The target is a bacterial PadR family transcriptional regulator.

Target sequence: MIDMPISSRYNTVMDKTKASKEYLQGIPELLILRLLQSREMYGYEIVQSIKLETRGAIEFREGVIYPLLHSLHSKRLLAIRRAKVRGRERVYYRLTKAGLKRLNSKVADWNMVVDAVRGVLHGESAGDAHAAP

Starting minibinder: SAEEALKELKELVKKVSKELRKYNTEKAKELIFIIQDMLSSGELNIEIESEEEAEEKIKSQAKTVKKLFKEFMKEEAKQ

This is the structural model for those sequences.
């Protein structure tokens, strides 16, 4: 008859990381570009999506995200569209062709670095080195 | 409080927008849109976040609005 608490099912490690800024350099831009590859988003939505999609492990505040959105737009890596939704101004950002090229380059660089560092930290199994093609 | 911080952000955005409108340039117009969107984000923070979190985020946004305006003014002074 006694029910288990439902809250025990949501064991989320939720904290804003305060890790060294060297490890976080460039990460907000990478995440913004990746999120906008999926669809256009407004600024608050981008802030919340980073937190939600990293399961709370990474959070950047509006004070970090908005200046970066402004910078990316001024570099023509993003385009904007205005809308008013329920009486509130919204600026929707979308990825341009140049922005997509920037994203692809940054993802490739990120994957290369992660693979290299992971190899040192955890070692490669013998099979991984010769798997394929 | 978060409400007091929001009131201050609203007043700041109002003042900065008024100053930016004097330039009638695409850069100024786009900056107005961005800071108005930031105000809207502050309103959402009040609705969704805890009092302490909302206040902290809104104060950070006010600081960012000031920073963006100062940078705009510096660029205009060079012209």
């Amino acid at each position: 008859m006694i029910d288990m608490p439902i809250s025990s099912r949501y064991n989320t490690v939720m904290d804003k990381t305060k890790a060294s800024k060297e490890y976080l350099q460039g990460i907000p831009e990478l995440l913004i570009l990746r999120l906008l590859q999926s669809r256009e988003m407004y600024g608050y939505e981008i802030v919340q999506s980073i937190k939600l999609e990293t399961r709370g492990a990474i959070e950047f505040r509006e004070g970090v995200i908005y200046p970066l959105l402004h910078s990316l737009h001024s570099k023509r890596l993003l385009a904007i569209r205005r809308a008013k939704v329920r009486g509130r101004e919204r600026v929707y950002y979308r990825l341009t062709k140049a922005g997509l090229k920037r994203l692809n380059s940054k993802v490739a660089d990120w994957n290369m670095v992660v693979d290299a560092v992971r190899g040192v930290l955890h070692g490669e199994s013998a099979g991984d080195a010769h798997a394929a093609p | 409080s978060a409400e007091e911080a929001l009131k201050e952000l609203k007043e700041l955005v109002k003042k900065v927008s008024k100053e930016l409108r004097k330039y009638n340039t695409e850069k100024a117009k786009e900056l107005i849109f961005i800071i108005q969107d930031m105000l809207s984000s502050g309103e959402l923070n009040i609705e969704i976040e805890s009092e302490e979190e909302a206040e902290e985020k809104i104060k950070s946004q006010a600081k960012t609005v000031k920073k963006l305006f100062k940078e705009f003014m510096k660029e205009e002074a060079k012209q």

Every structure and binding effect here is predicted from modelled interfaces, and none is measured.

True or false: methionine in place of the binder's Phe33, with aspartate in place of Ile34, strengthens binding? False; predicted binding gets weaker. In the starting design, these helix 2 residues lie against the target's Arg82 and His70, respectively. The variant has no reliable modelled placement, so its contacts are unknown. Losing an aromatic ring could hurt, as could putting a charge at a nonpolar contact.

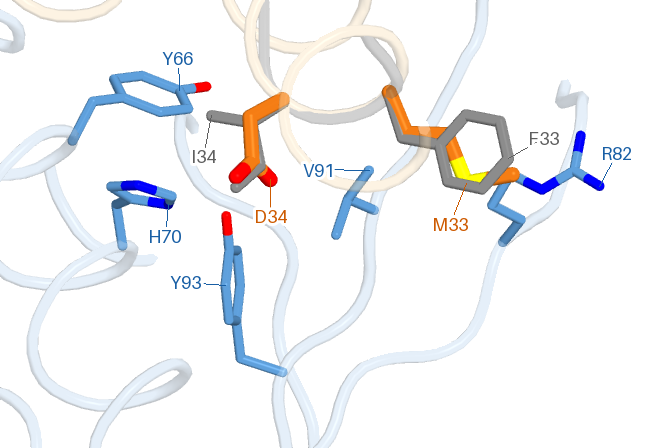
Methionine for Phe33 and aspartate for Ile34 near target His70 and Arg82, with old side chains gray, new ones orange and target residues blue. The close-ups each come from a single predicted structure, whose polar contacts are dashed; some don't hold up in repeat predictions, and the text doesn't count them.

Were the binder to carry lysine in place of Ser41, how would it fare against the parent sequence, the best design so far? Far worse, the prediction says. This small helix 2 serine sits against the target's Tyr44 and Tyr66 and hydrogen bonds to its Glu62. Lysine might seem a natural partner for that glutamate, but no convincing complex emerges, perhaps because the long side chain has too little room.

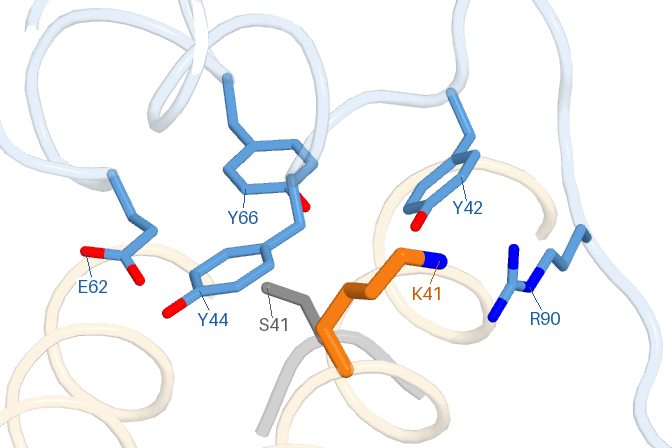
Lysine in place of Ser41, among target Tyr44, Glu62 and Tyr66.

Can you tell me whether isoleucine in place of Lys57 loses or gains affinity? Neither; predicted affinity is about the same. The helix 3 lysine only grazes the target's Gln48, Glu59 and Glu62. Isoleucine rests against target Arg61, while the binder's Glu47 loses its salt bridge to target Arg88. Gain and loss may cancel, and the swap is not kept.

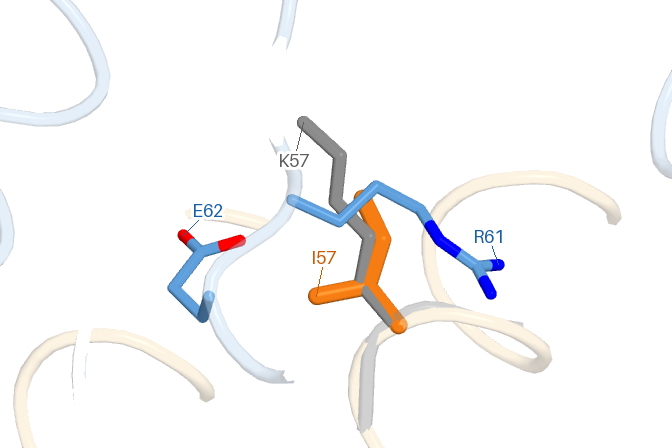
Isoleucine in place of Lys57, with target Arg61 and Glu62.

If only variants that improve binding make the cut, does valine in place of Leu68 qualify? It doesn't; predicted binding goes down. This helix 3 leucine merely brushes the target's His70, and the variant cannot be placed with confidence. So faint a contact does not explain the loss.

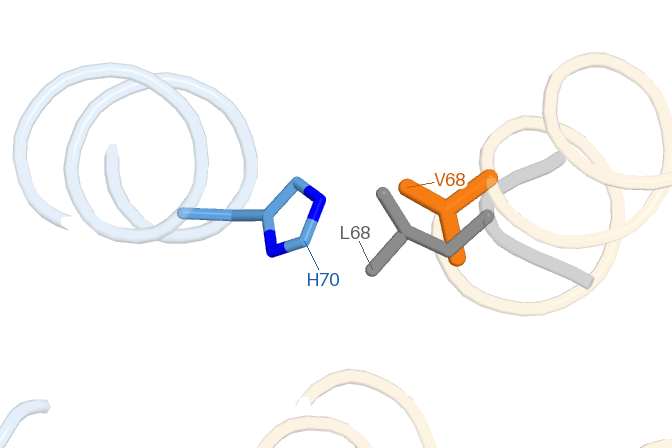
Valine in place of Leu68, with target His70.

Does it damage binding to put methionine in place of Glu47, glutamine in place of Glu53 and threonine in place of Glu56? It does; predicted binding suffers badly. In the parent sequence, Glu47 on helix 2 forms a salt bridge with target Arg88, and Glu56 on helix 3 with target Arg61, while Glu53 has no steady partner. The variant finds no dependable fit. Removing acids that face arginines is a plausible cause, though no single swap can be blamed.

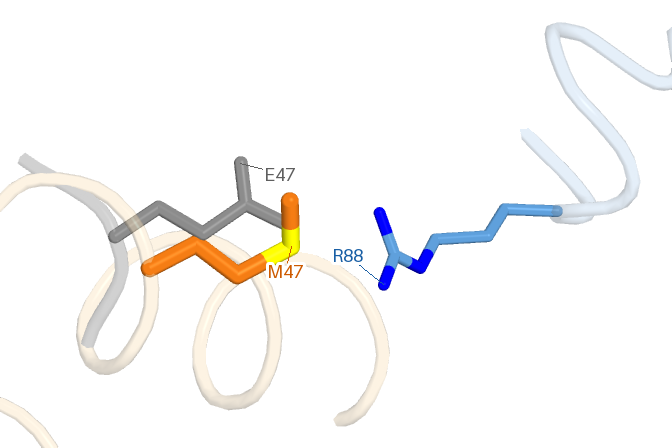
Methionine in place of Glu47, with target Arg88.

True or false: binding strengthens with alanine in place of Leu31, aspartate in place of Lys57 and isoleucine in place of Thr64? False; it is predicted to weaken. Leu31 on helix 2 and Lys57 on helix 3 hardly reach the target, whereas Thr64, also on helix 3, leans on target Pro67. With no trustworthy arrangement for the variant, the contacts leave the cause open.

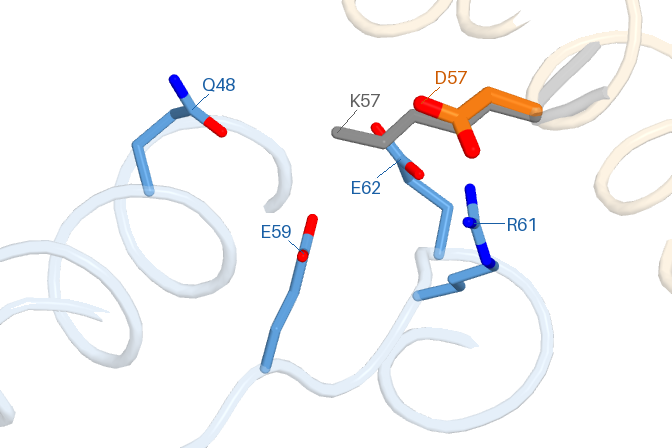
Aspartate in place of Lys57, near target Gln48, Glu59, Arg61 and Glu62.

How would the binder fare with leucine in place of Glu30 and tyrosine in place of Thr64? It is expected to do far worse than the parent sequence. Glu30 on helix 2 lies against target His73, and Thr64 against target Pro67. The variant's placement is uncertain. A bulky tyrosine might crowd the target helix that carries the proline, but the leucine could contribute too.

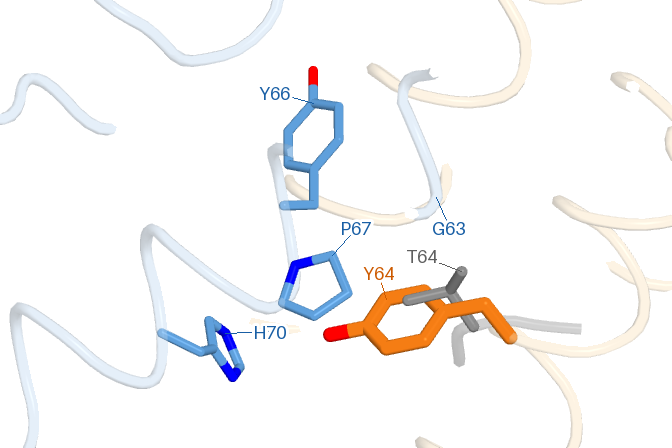
Tyrosine in place of Thr64, with target Gly63, Tyr66, Pro67 and His70.

Who can say whether methionine in place of Gln61 loses or gains affinity? It gains predicted affinity. From helix 3, both the old and the new side chain press against the target's Glu62, so the contacts offer no clear reason. Flexible methionine may simply fit that spot more comfortably than glutamine. This variant becomes the parent sequence.

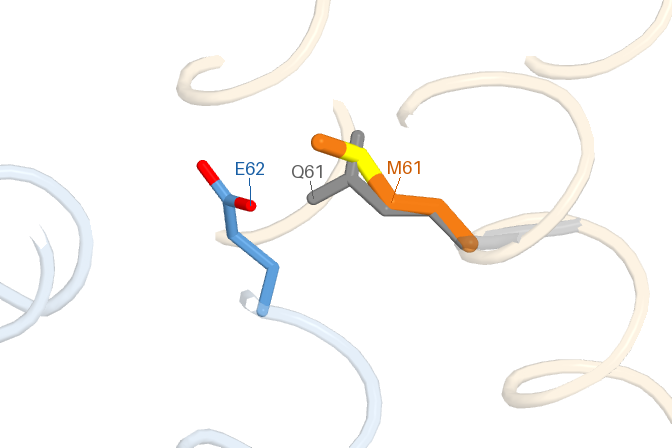
Methionine in place of Gln61, beside target Glu62.

With room in the budget only for improvements, does arginine in place of Asn45 qualify? It doesn't; computed binding drops. The helix 2 asparagine hydrogen bonds to target Glu62, while arginine forms a salt bridge with it and also lies against target Tyr44. These contacts look attractive and do not account for the decline. In general, a salt bridge has to repay the cost of stripping water from its charges and holding long side chains still.

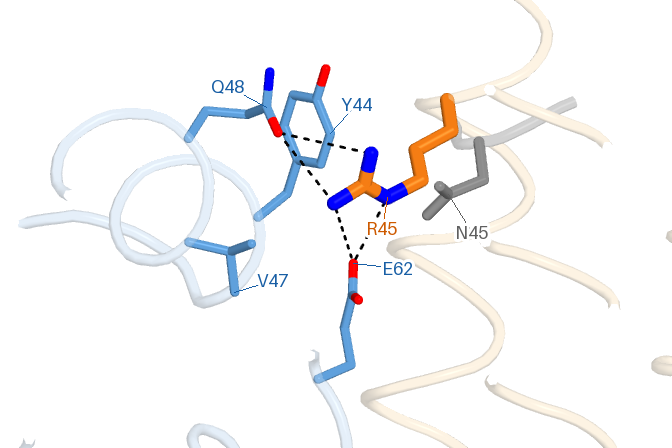
Arginine in place of Asn45, near target Tyr44 and Glu62.

Would you judge that arginine in place of Lys63 damages binding? It does; modelled binding suffers. The swap preserves the positive charge on helix 3, and neither side chain holds a lasting contact with the target, so the interface supplies no explanation.

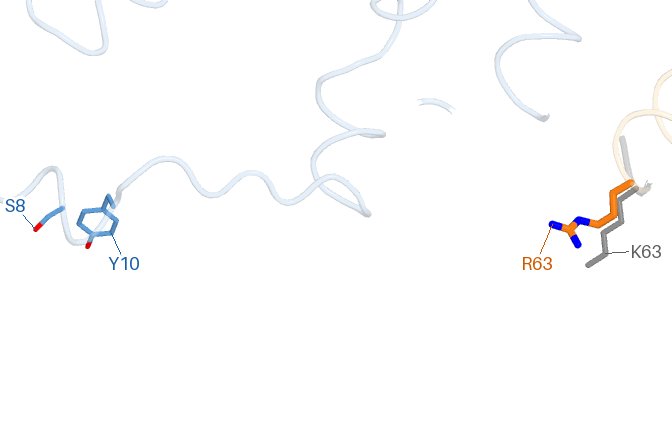
Arginine in place of Lys63, with target Ser8 and Tyr10.

True or false: aspartate in place of Thr64, with phenylalanine in place of Leu68, strengthens binding? True, predicted binding improves. In the parent sequence, Thr64 touches the target's Gly63 and Pro67, and Leu68 touches that same proline. Now Asp64 stays against Gly63 and forms a salt bridge with target Arg61, while Phe68 covers both Gly63 and Pro67. Glycine and proline can offer a shallow surface that suits a flat ring.

The binder also shifts. Its Phe33 reaches target His70 and Val91, and its Ile34 reaches target Pro67. Meanwhile, its Glu30 leaves target His73, and its Asp37 and Ser40 give up hydrogen bonds to the target's backbone. The gain belongs to the pair of swaps, and both are carried forward.

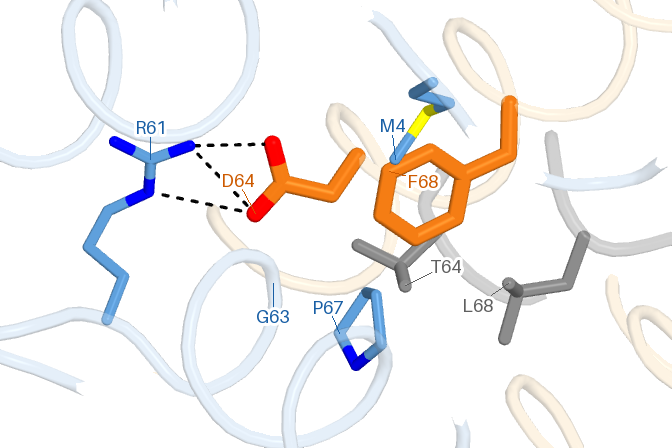
Aspartate in place of Thr64 and phenylalanine in place of Leu68, with target Arg61, Gly63 and Pro67.

Were this new parent sequence to carry alanine in place of Met38, how would it fare? Far worse, by prediction. Met38 extends from helix 2 onto the target's Tyr66, and sulfur against an aromatic ring is often a favorable pairing. The variant settles into no reliable position, which suggests that alanine's methyl group leaves an important space unfilled.

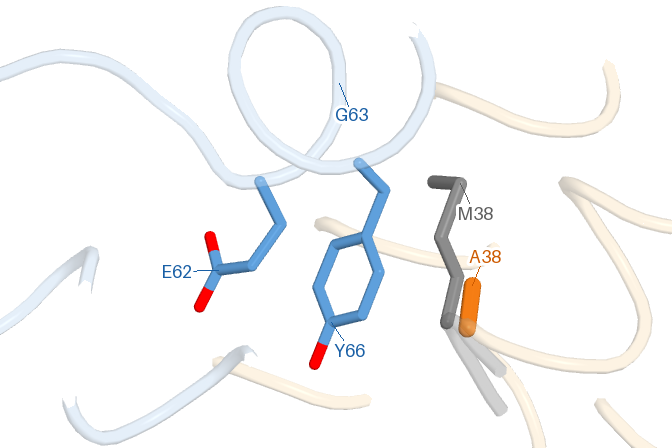
Alanine in place of Met38, with target Glu62, Gly63 and Tyr66.

Does glutamate in place of Asp37 lose or gain affinity? It gains, as computed. The helix 2 aspartate contacts the target's Tyr66, His70 and Val91 and hydrogen bonds to its Tyr93. Glutamate keeps that bond and trades contact with His70 for packing against Tyr93. Since the charge is unchanged, the extra reach probably helps, even though binder Ser41 loses a hydrogen bond to target Tyr66 and binder Asn45 slips off target Tyr44. The swap joins the parent sequence.

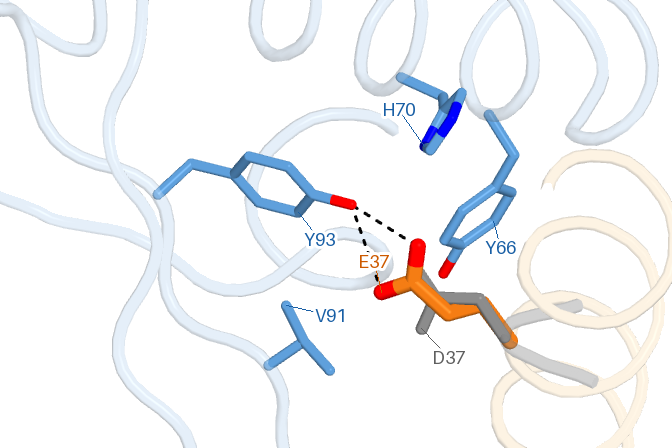
Glutamate in place of Asp37, among target Tyr66, His70, Val91 and Tyr93.

If we can afford only better binders, does a variant with glycine in place of Glu30, aspartate in place of Leu44 and arginine in place of Asn45 qualify? It qualifies; predicted binding goes up. All three swaps lie in helix 2. Position 30 only skims target His70, before and after. Leu44 rests on the target's Tyr42 and Tyr44, whereas aspartate keeps the Tyr44 contact and forms salt bridges with target Arg88 and Arg90. Arg45 lies against target Tyr44 and pairs with target Glu62, both of which the asparagine scarcely reaches by this stage.

Elsewhere, binder Met38 and Ser41 gain contact with target Glu62, while binder Glu37 and Glu49 lose their hydrogen bonds to target Tyr93 and Gln48. Recall that Arg45 alone is unfavorable in an earlier parent sequence. It may suit its new surroundings, or the other swaps may outweigh its cost. All three are kept.

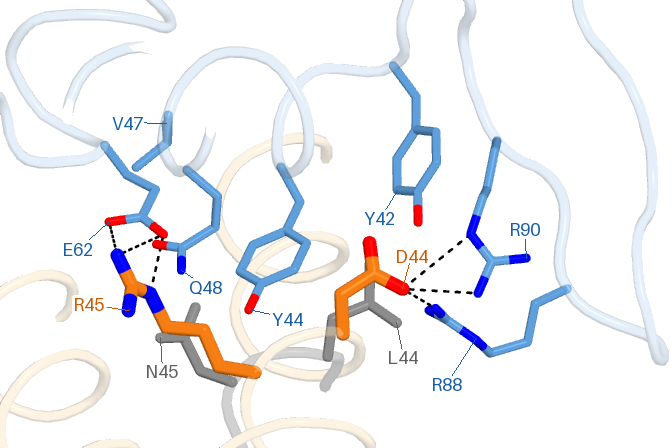
Aspartate in place of Leu44 and arginine in place of Asn45, with target Tyr44, Glu62, Arg88 and Arg90.

Does proline in place of Glu56 damage binding? It doesn't; predicted binding is stable. Glu56 pairs with target Arg61 in the starting design but has no steady contact by now, and proline has none either. Proline often disturbs a helix, and nearby binder Glu53 does lose its salt bridge to target Lys51, yet this part of helix 3 seems to tolerate it. The parent sequence stays as it is.

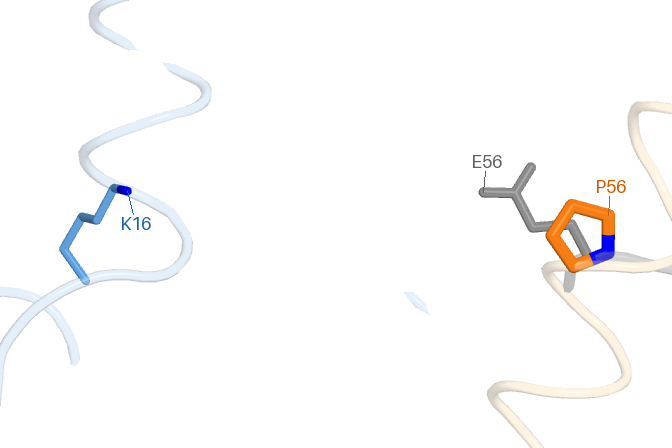
Proline in place of Glu56, with target Lys16.

True or false: asparagine in place of Met61 strengthens binding? False; predicted binding is essentially unchanged. Asparagine touches target Glu62 just as methionine does, and binder Lys67 comes close to the likewise positive target Arg61. If a small polar residue does about as well, methionine's advantage over glutamine is hard to attribute to hydrophobicity alone. Methionine remains.

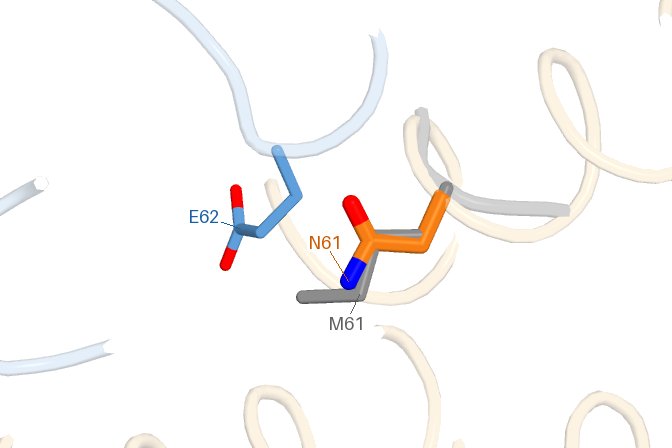
Asparagine in place of Met61, beside target Glu62.

Were the binder to carry aspartate in place of Ser41 and isoleucine in place of Phe68, how would it fare? It is predicted to be on par with the parent sequence. Serine hydrogen bonds to target Glu62 and Tyr66; aspartate keeps the bond to the tyrosine but sets a negative charge beside the glutamate. Isoleucine loses the ring's contacts with target Gly63 and Pro67, and binder Met38 and Glu53 lose contacts as well.

Gains elsewhere may compensate: binder Phe33 meets target Ile80, binder Glu37 regains its hydrogen bond to target Tyr93, and binder Asp64 bonds to the backbone of target Gly63. Neither swap is adopted.

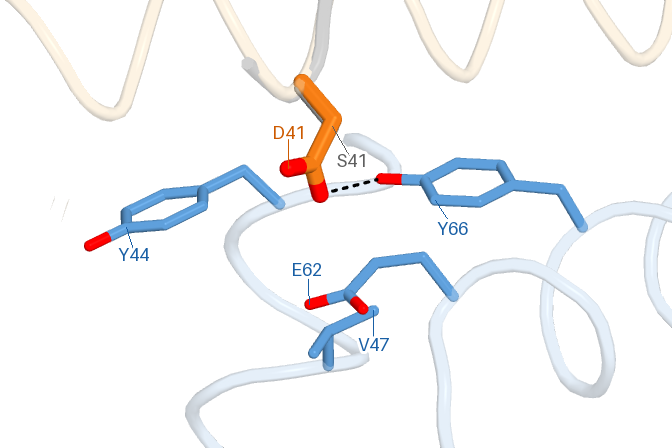
Aspartate in place of Ser41, with target Tyr44, Glu62 and Tyr66.

The best design overall carries Gly30, Glu37, Asp44, Arg45, Met61, Asp64 and Phe68. It has a confidently modelled interface and is predicted to bind far better than the starting design.

Its sequence: SAEEALKELKELVKKVSKELRKYNTEKAKGLIFIIQEMLSSGEDRIEIESEEEAEEKIKSMAKDVKKFFKEFMKEEAKQ

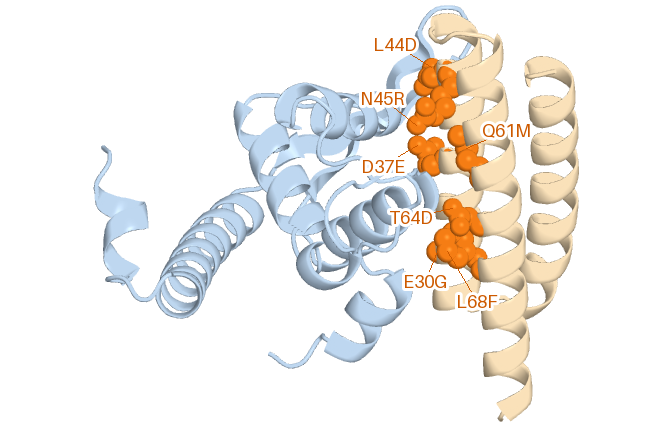
The final complex, with the target pale blue, the binder pale orange and the side chains that differ from the start as orange spheres.

So what does this target want from a binder? The predictions favor a helix 2 that fits closely over the target's Tyr66, Pro67, His70 and Val91, using nonpolar side chains at binder positions 33, 34 and 38. Single swaps support methionine over alanine at 38 and glutamate over aspartate at 37. Position 41 appears to need a short side chain that can hydrogen bond.

Around that center, the predictions favor acids facing the target's arginines: binder positions 43, 44 and 47 toward the patch formed by Arg88 and Arg90, and position 64 toward Arg61. On helix 3, methionine or asparagine serves at 61, and phenylalanine at 68 covers the target's Gly63 and Pro67. The support for binder Asp44, Asp64 and Phe68 comes only from combined swaps, and the ring can be spared in at least one setting.

The predictions argue against lysine at 41, trimming Met38 to alanine, and removing several acids when some pair with target arginines. Valine at 68 and arginine at 63 also fare worse, for unclear reasons, as do the combinations that put aspartate at 34, or isoleucine or tyrosine at 64. As binder Arg45 shows, a new salt bridge does not guarantee a predicted gain, so each swap has to be judged in the sequence that carries it.